Side-chain replacements in a minibinder against DarP

The target is the bacterial dual-action ribosomal maturation protein DarP: MTDFIHGDTWDEEEGKSKSQVKREMHELQKLGEELVALSAAARAKVPLDDELKDALQLADKLGNKREALRRHIQFIGRLMRSRDLEPIEQALAILRNTNQAATRQFHKVEHWRDKLLSDNDALTEFIAAYPDVDVQQLRQLIRNAKKEQEKQQPPKYYRELFQLIKPLIITE

The starting design is a 64-residue minibinder: DREEFLREIKEAFEKAKESGSEKAEEFKNLYDEYRRILYMNGSVDEDTFKEFKKKFIIILIREQ

In silico complex, binder last:
Amino acid sequence: MTDFIHGDTWDEEEGKSKSQVKREMHELQKLGEELVALSAAARAKVPLDDELKDALQLADKLGNKREALRRHIQFIGRLMRSRDLEPIEQALAILRNTNQAATRQFHKVEHWRDKLLSDNDALTEFIAAYPDVDVQQLRQLIRNAKKEQEKQQPPKYYRELFQLIKPLIITE
Amino acid sequence: DREEFLREIKEAFEKAKESGSEKAEEFKNLYDEYRRILYMNGSVDEDTFKEFKKKFIIILIREQ
């Protein structure tokens, strides 16, 4: 009987199936992609050894050389196998959490801005939540932003409204 | 350049959406974030622009 090998019996004895190995290689490549995508400032916060630093610098030099960059990211993924990834993953998790928190705060400011322009009760709610706001300036920006939208003018006051309320909502 | 890049991201999103690629969600998120920065600030500084270009290329070259 020469049927196709159905029993990859060594998969569990070696601790991994072919599907598990492919999935782990994919995850390591994704980790490498994340490192390549970081700005220099963000990457400086990740504990990288000299070998990874050199590989990431080469990735930066490859720029838009797409095939070379793709192959090099695969190489970076393979480099991940030879080291303790926990410090790297912890640093990336912190960076992701910081970015996600910043994104949520940014969307909160956008939500308030749009609510202030669409809901007449929102002004009172905002002042109650953020009593330090310059109410006179806030009222004026809301009126001007509504008028510029009505007249299809460039969104000058729409942007200024965001800038006024942002530091009140995002206090650190 | 910076405004042309916004159109490039949008085109990539639309192509990925038509093909049902999981890249479509990543391009949409990249487009939305870049558009907000460009629109709300009136410009995109050089470091931010380089960062978005890197992210765009990485999504493009990923094998599906």
């Amino acid at each position: 009987m020469t049927d196709f090998i159905h029993g990859d019996t060594w998969d569990e004895e070696e601790g991994k199936s072919k599907s598990q190995v492919k999935r782990e290689m994919h995850e390591l490549q994704k980790l490498g992609e994340e490192l390549v995508a970081l700005s220099a400032a963000a990457r400086a916060k990740v504990p990288l050894d000299d070998e990874l630093k050199d590989a990431l610098q080469l990735a930066d030099k490859l720029g838009n050389k797409r095939e070379a960059l793709r192959r090099h990211i695969q190489f970076i993924g393979r480099l991940m196998r030879s080291r303790d990834l926990e410090p790297i993953e912890q640093a990336l998790a912190i960076l992701r959490n910081t970015n996600q928190a910043a994104t949520r705060q940014f969307h909160k400011v956008e939500h308030w801005r749009d609510k202030l322009l669409s809901d007449n009760d929102a002004l009172t709610e905002f002042i109650a939540a953020y009593p330090d706001v310059d109410v006179q300036q806030l009222r004026q920006l809301i009126r001007n932003a509504k008028k510029e939208q009505e007249k299809q003018q460039p969104p000058k006051y729409y942007r200024e409204l965001f800038q006024l309320i942002k530091p009140l909502i995002i206090t650190e | 350049d910076r405004e042309e890049f916004l159109r490039e991201i949008k085109e990539a999103f639309e192509k990925a959406k038509e093909s049902g690629s999981e890249k479509a969600e990543e391009f949409k998120n990249l487009y939305d974030e870049y558009r907000r920065i460009l629109y709300m600030n009136g410009s995109v500084d050089e470091d931010t622009f380089k960062e978005f270009k890197k992210k765009f290329i990485i999504i493009l070259i990923r094998e599906q």

The site is mostly helical. The binder's third helix and tail lie against target V36, A37 and L69, a nonpolar patch bordered by the charged E33, R66 and R70. Its second helix reaches another patch, around target F106 and F162. All structures and binding outcomes here are computed, and none has been tested by experiment.

Each variant is made from the running best, initially the starting design, and compared with it. Replacements always refer to binder residues.

The first variant is E22N+I58H. Binder E22, in the second helix, has no stable target contact, while I58, in the third, rests against target E33, V36 and A37. The pair is predicted to impair binding severely. No reliable bound arrangement emerges, so there are no new contacts to interpret. A polar histidine ring may fit poorly against the nonpolar patch, but the two replacements are not separated.

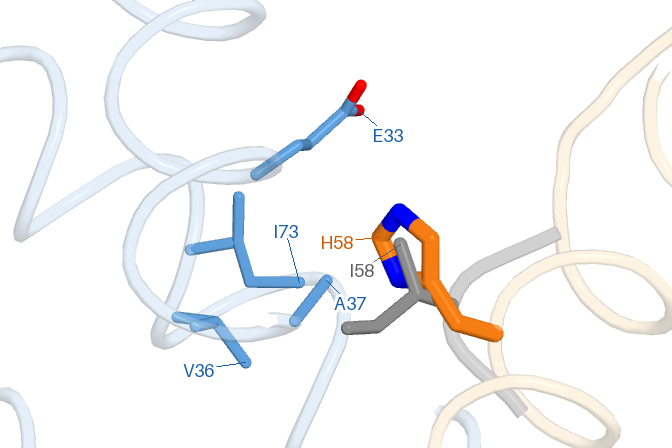
I58H with target E33, V36, A37 and I73; in close-ups the old side chain is gray, the new one orange and target residues blue. Here and below, any dashes link polar atoms that lie close in one sampled model; the text goes by what most predictions agree on, which may be fewer bonds.

L60F enlarges a third-helix leucine that only grazes target R66. The replacement is predicted to be neutral and is not kept. The phenylalanine finds no lasting contact, suggesting that the extra bulk lies outside the interface.

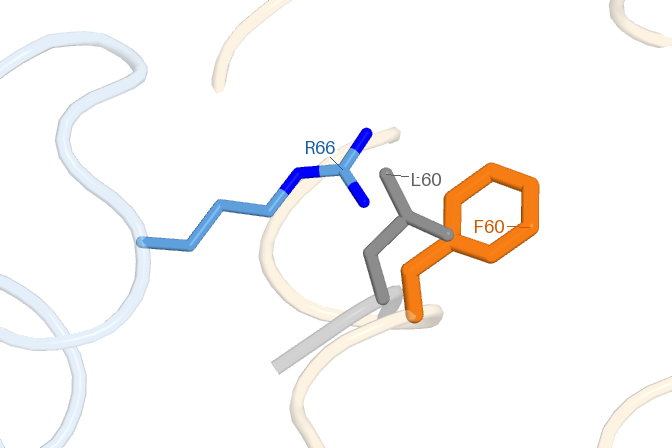
L60F with target R66.

E22D+I58H shortens the noncontacting binder E22 and again puts histidine in place of the isoleucine lying on target E33, V36 and A37. The predicted effect is strongly negative. Once more the binder cannot be placed with confidence. The shared I58H is the natural suspect, although position 22 changes in both variants.

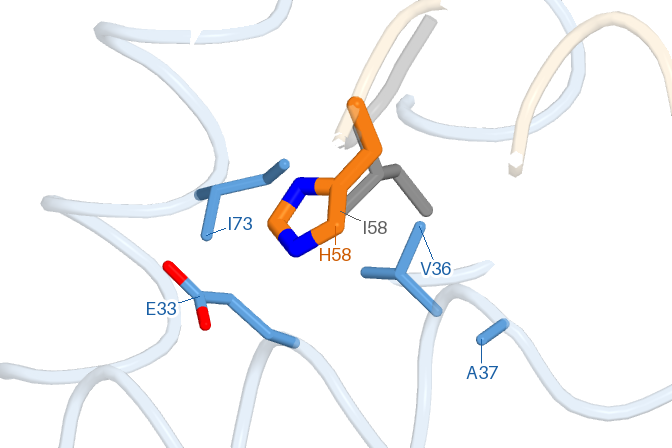
I58H beside target E33, V36, A37 and I73.

E63L replaces a tail glutamate that lies against target R70 and forms a salt bridge with it. Predicted binding is essentially unchanged, and the starting design remains the running best. Leucine keeps the packing without the charge pair, so that salt bridge may contribute little.

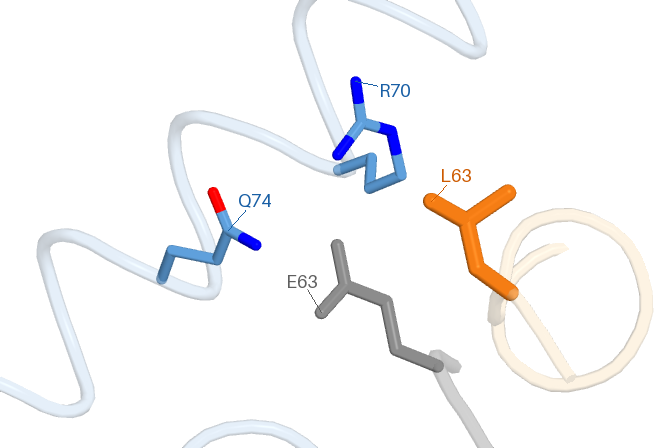
E63L with target R70 and Q74.

L60M puts a more flexible side chain where leucine skims target R66. This variant is predicted to be neutral and is set aside. Methionine makes the same marginal contact, consistent with a position at the rim of the site.

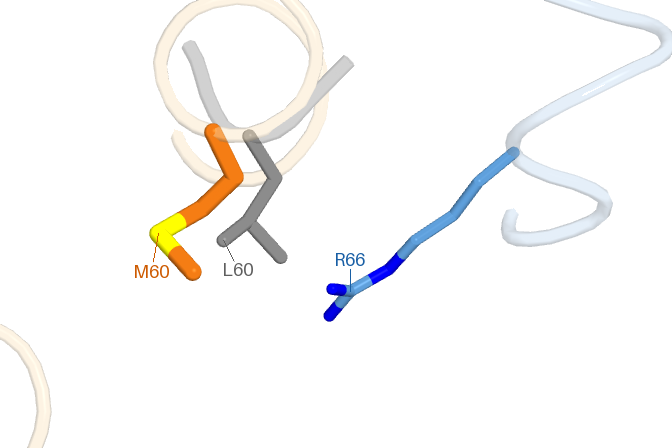
L60M beside target R66.

M40N replaces a second-helix methionine that sits against target F162. It is predicted to improve binding and becomes the running best. Asparagine retains the F162 contact and adds hydrogen bonds to target E110 and R113. Nearby, binder R36 gains packing against target H107 and E110 and a salt bridge to E110. An amide can both donate and accept hydrogen bonds, which probably suits these oppositely charged neighbors better than methionine does.

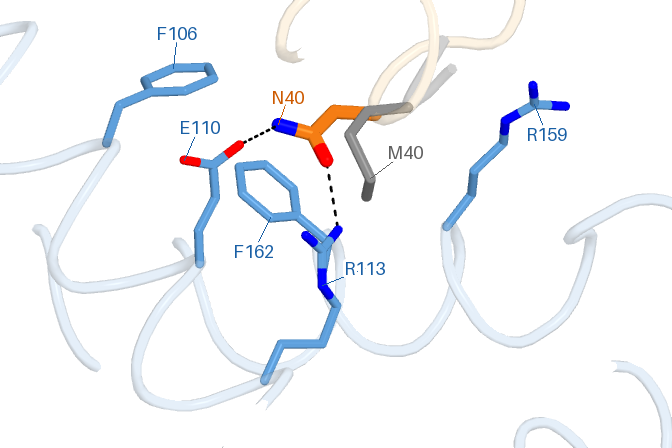
M40N among target F106, E110, R113, R159 and F162.

E51W+I58V alters the third helix, where E51 touches and hydrogen-bonds to target S39, and I58 covers target E33, V36 and A37. The combination is predicted to be deleterious. Tryptophan lies against target L38 and S39 and hydrogen-bonds to the backbone of A37, but valine reaches only target E33, and binder K54 loses its packing against A37. The thinner coverage of the nonpolar patch plausibly outweighs anything tryptophan adds.

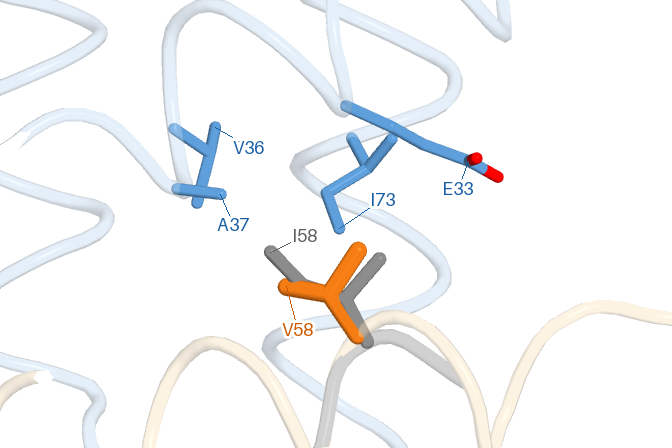
I58V with target E33, V36, A37 and I73.

I58V+I61N combines the same shortening at position 58 with a polar replacement for binder I61, which nestles against target R66, L69 and R70. The predicted effect is large and negative. Valine again touches only target E33, while asparagine hydrogen-bonds to R66 and stays against R70 but leaves L69. Binder K54 and E63 also lose packing against target A37 and R70, respectively. The new hydrogen bonds seem a poor exchange for nonpolar contact along adjacent helical turns.

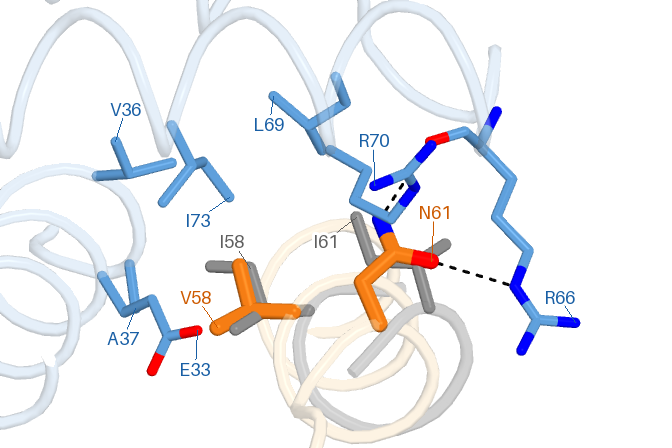
I61N and I58V with target E33, V36, A37, R66, L69, R70 and I73.

E33F+K54M changes both contacting helices. The binder's own E33 has no stable target contact. Its K54 touches target A37, hydrogen-bonds to the backbone of V36 and L38, and pairs with D60, but also sits near the like-charged R43. The variant is predicted to be beneficial, and both replacements join M40N in the running best. Binder F33 now meets target F106, and M54 lies on target V36. Aromatic packing, nonpolar contact and relief of repulsion could all help offset the lost polar bonds; neither replacement can be credited alone.

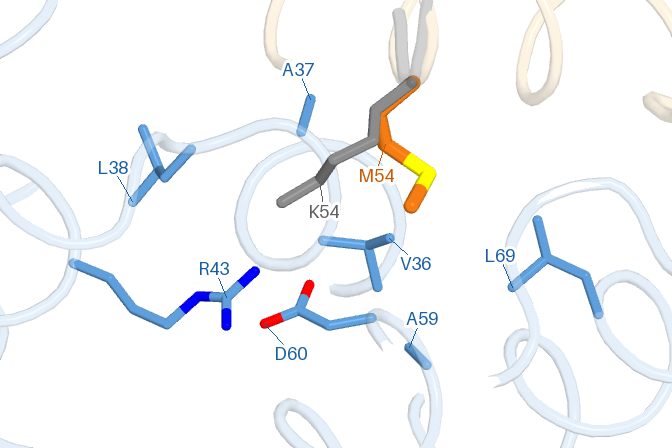
K54M among target V36, A37, L38, R43, A59, D60 and L69.

In Y39E+I61M, the outgoing tyrosine rests on target P155 and Y158 and makes a backbone hydrogen bond to R159, while the isoleucine contacts target R66, L69 and R70. Together the replacements are predicted to impair binding. Glutamate keeps only the backbone bond. Methionine trades target R66 for I73, and binder I57 gains contact with target L69. Uncovering P155 and Y158 is a likely cost, though the altered fit at position 61 may also matter.

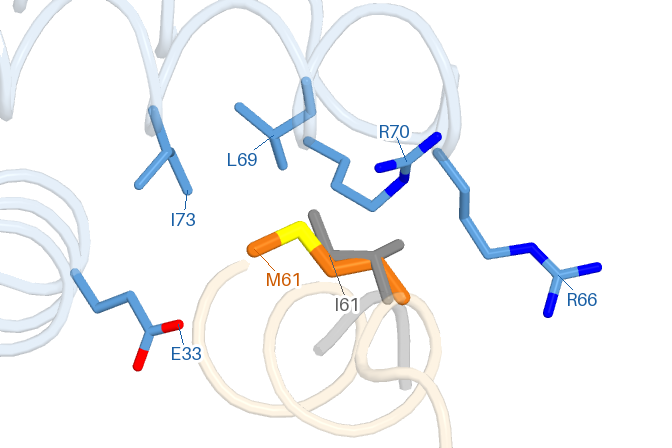
I61M with target E33, R66, L69, R70 and I73.

Y39L+N40Q replaces the same tyrosine on target P155 and Y158 and lengthens binder N40, which touches target F106 and F162 and hydrogen-bonds to E110 and R113. The predicted effect is negative. Leucine here retains only the backbone bond to target R159, and glutamine keeps the aromatic contacts but loses the hydrogen bonds. The extra methylene may carry the amide out of position, although contacts are lost at both residues.

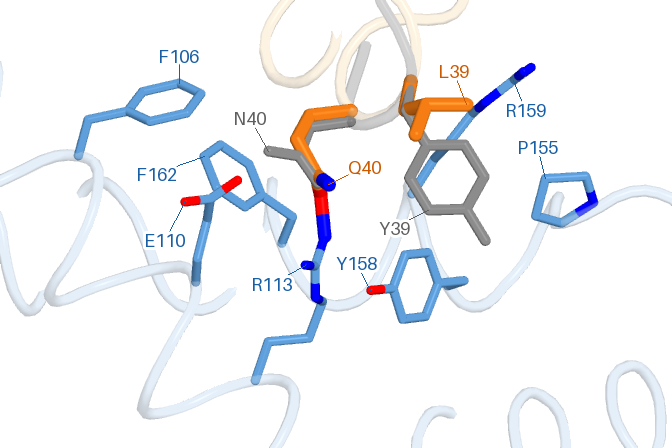
N40Q and Y39L with target F106, E110, R113, P155, Y158, R159 and F162.

M54Q exchanges the methionine on target V36 for a polar side chain of similar length. This replacement is predicted to be deleterious. Glutamine still touches V36, so the contacts alone do not explain the result. One possibility is that its amide gives up water beside the valine without gaining a hydrogen bond in return.

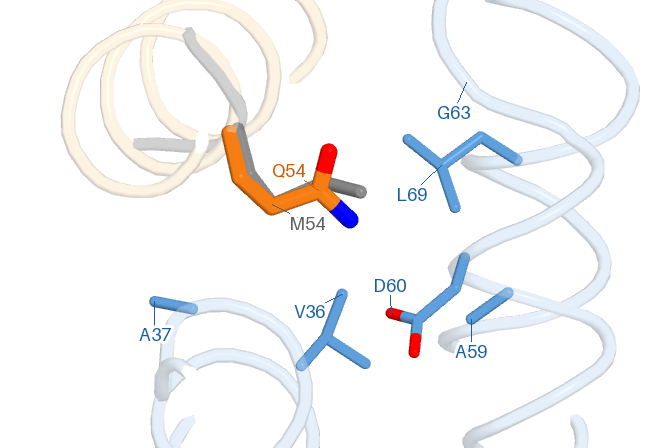
M54Q among target V36, A37, A59, D60, G63 and L69.

K55E+L60V changes two lightly engaged binder residues: K55 now just brushes target A37, as L60 does target R66. The pair is predicted to impair binding. Glutamate has no persistent contact, and valine remains marginal, differences too small to account for the outcome. The charge reversal or valine's weaker preference for helices might be responsible.

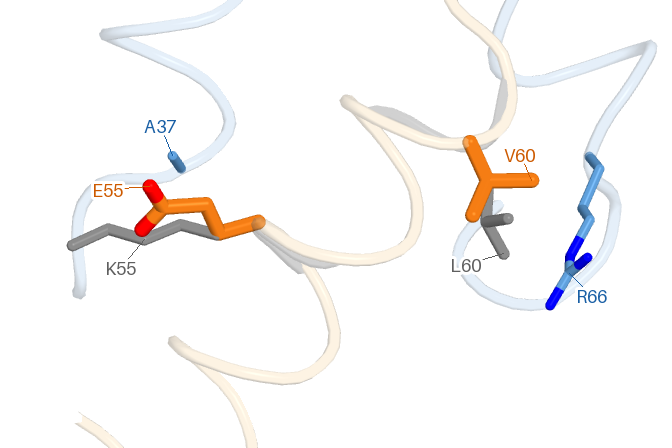
L60V and K55E with target A37 and R66.

E63N removes the charge from the tail residue paired with target R70. The predicted effect is negligible, and the running best keeps its glutamate. Asparagine hardly reaches R70, which, together with E63L, suggests that this interaction is dispensable.

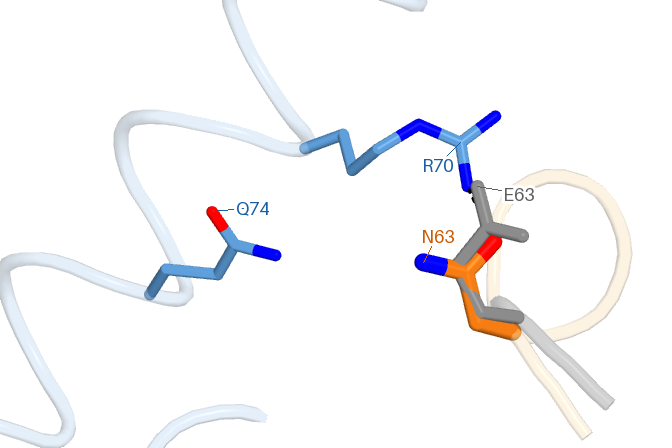
E63N beside target R70 and Q74.

R36Q+E63M replaces that same partner of target R70 along with binder R36, which lies against target H107 and E110, hydrogen-bonding to the first and forming a salt bridge with the second. The variant is predicted to be deleterious. Glutamine touches target F106 and E110 and hydrogen-bonds to E110, but loses H107 and the charge pair; methionine only grazes R70. Since other replacements at position 63 are tolerated, losing the arginine is the likelier cause.

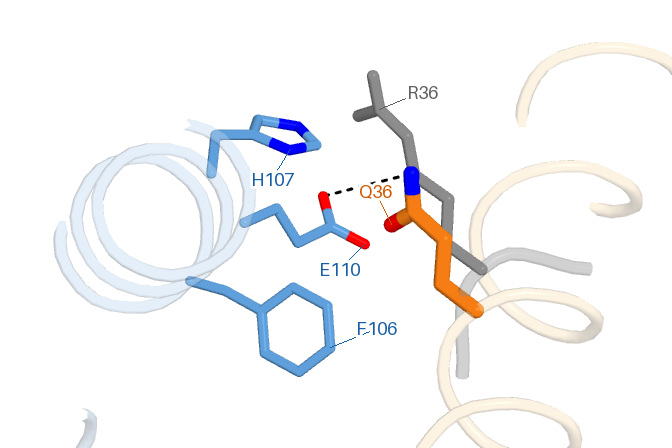
R36Q with target F106, H107 and E110.

L38Y+R62L replaces a second-helix leucine in faint contact with target R159 and a tail arginine that forms a salt bridge with target E33. It is predicted to impair binding greatly. Tyrosine stays at the fringe of R159, while the new leucine scarcely meets target E33. The lost salt bridge is the clearest explanation, but a cost from the bulkier residue at position 38 cannot be excluded.

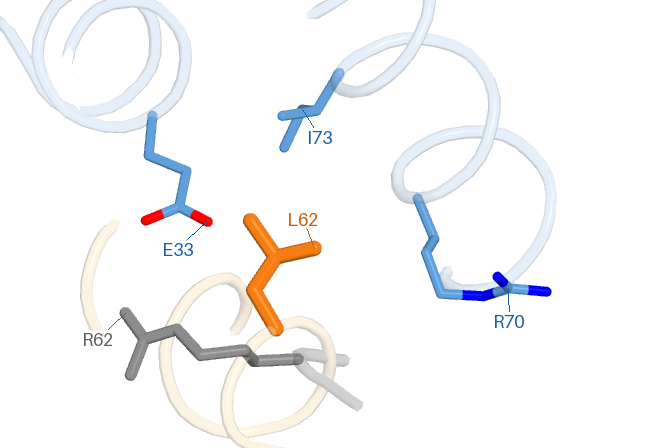
R62L with target E33, R70 and I73.

E22S places a small polar side chain where glutamate has no regular contact with the target. It is predicted to be neutral and is not carried forward. Serine finds no stable partner either. This tolerance strengthens the case against I58H in the earlier pairs, although serine need not behave like asparagine or aspartate.

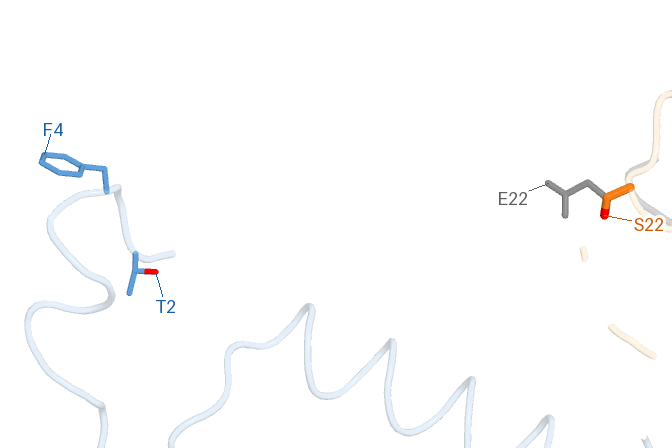
E22S with target T2 and F4.

Y39L, now on its own, replaces the tyrosine that covers target P155 and Y158 and bonds through its backbone to R159. The predicted effect is positive, making this the running best. Leucine preserves all of those contacts, and binder I57 gains packing against target L69. The smaller nonpolar residue may let the binder settle more favorably. The result also points to N40Q, alone or through its effect on its neighbor, as the liability in Y39L+N40Q.

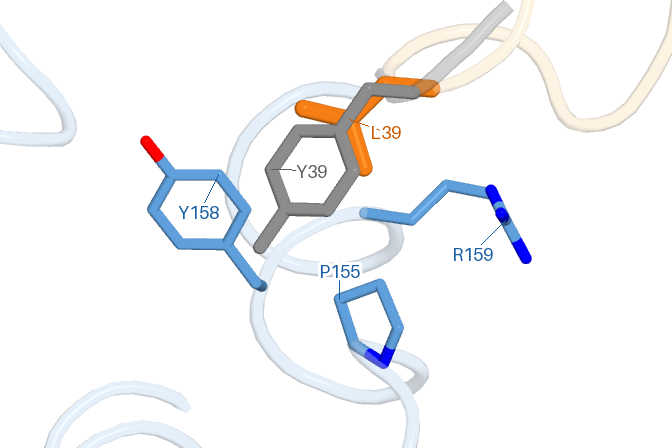
Y39L with target P155, Y158 and R159.

F49Y adds a hydroxyl to a third-helix phenylalanine that makes no sustained target contact. Predicted binding stays about the same, so the replacement is not kept. Tyrosine likewise stays off the target. Elsewhere, binder I57 loses target L69 and binder R62 comes near the like-charged target K30, apparently at little cost.

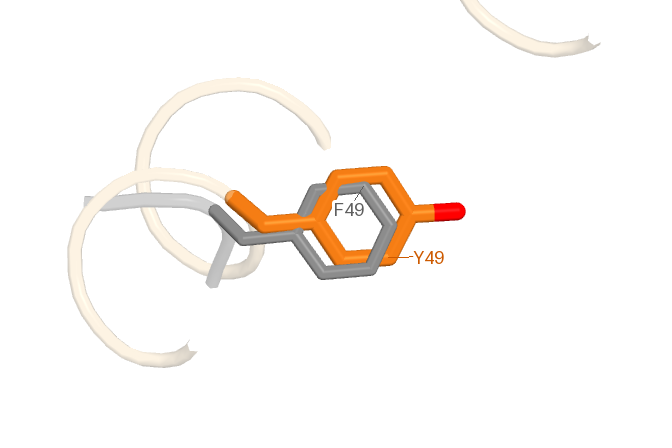
F49Y, with no target residue close enough to be drawn.

The best design overall carries E33F+Y39L+M40N+K54M: DREEFLREIKEAFEKAKESGSEKAEEFKNLYDFYRRILLNNGSVDEDTFKEFKMKFIIILIREQ

It is predicted to bind far better than the starting design, and its interface is modelled with confidence.

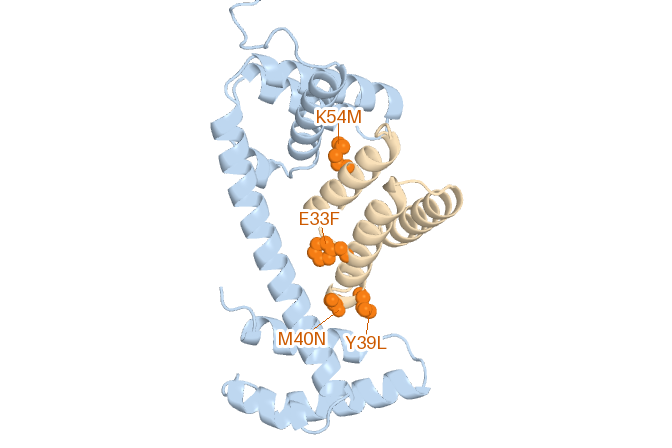
The whole final complex, with the target pale blue, the binder pale orange and side chains that differ from the start as orange spheres.

Along the binder's third helix, the predictions favor nonpolar side chains: methionine at 54 against target V36, isoleucine at 58 across target E33, V36 and A37, and isoleucine at 61 against target R66, L69 and R70. Binder I57 adds contact with target N64 and L69. In the tail, they favor keeping arginine at 62 opposite target E33. The evidence for positions 58, 61 and 62 comes entirely from paired replacements.

Along the second helix, they favor a mix of packing and well-placed polar groups: asparagine at 40 for target E110 and R113, arginine at 36 for target H107 and E110, and leucine at 39 over target P155 and Y158. Phenylalanine at 33 meets target F106, though its contribution is not isolated, and binder N41 hydrogen-bonds to target Q163.

The predictions disfavor glutamine at 54, as well as variants that shrink or make polar the isoleucines at 58 and 61, lengthen the amide at 40, put an acid at 39 or 55, or remove either interface arginine. The single replacements at binder positions 22, 49, 60 and 63 make little predicted difference, so these positions appear to offer more freedom than gain.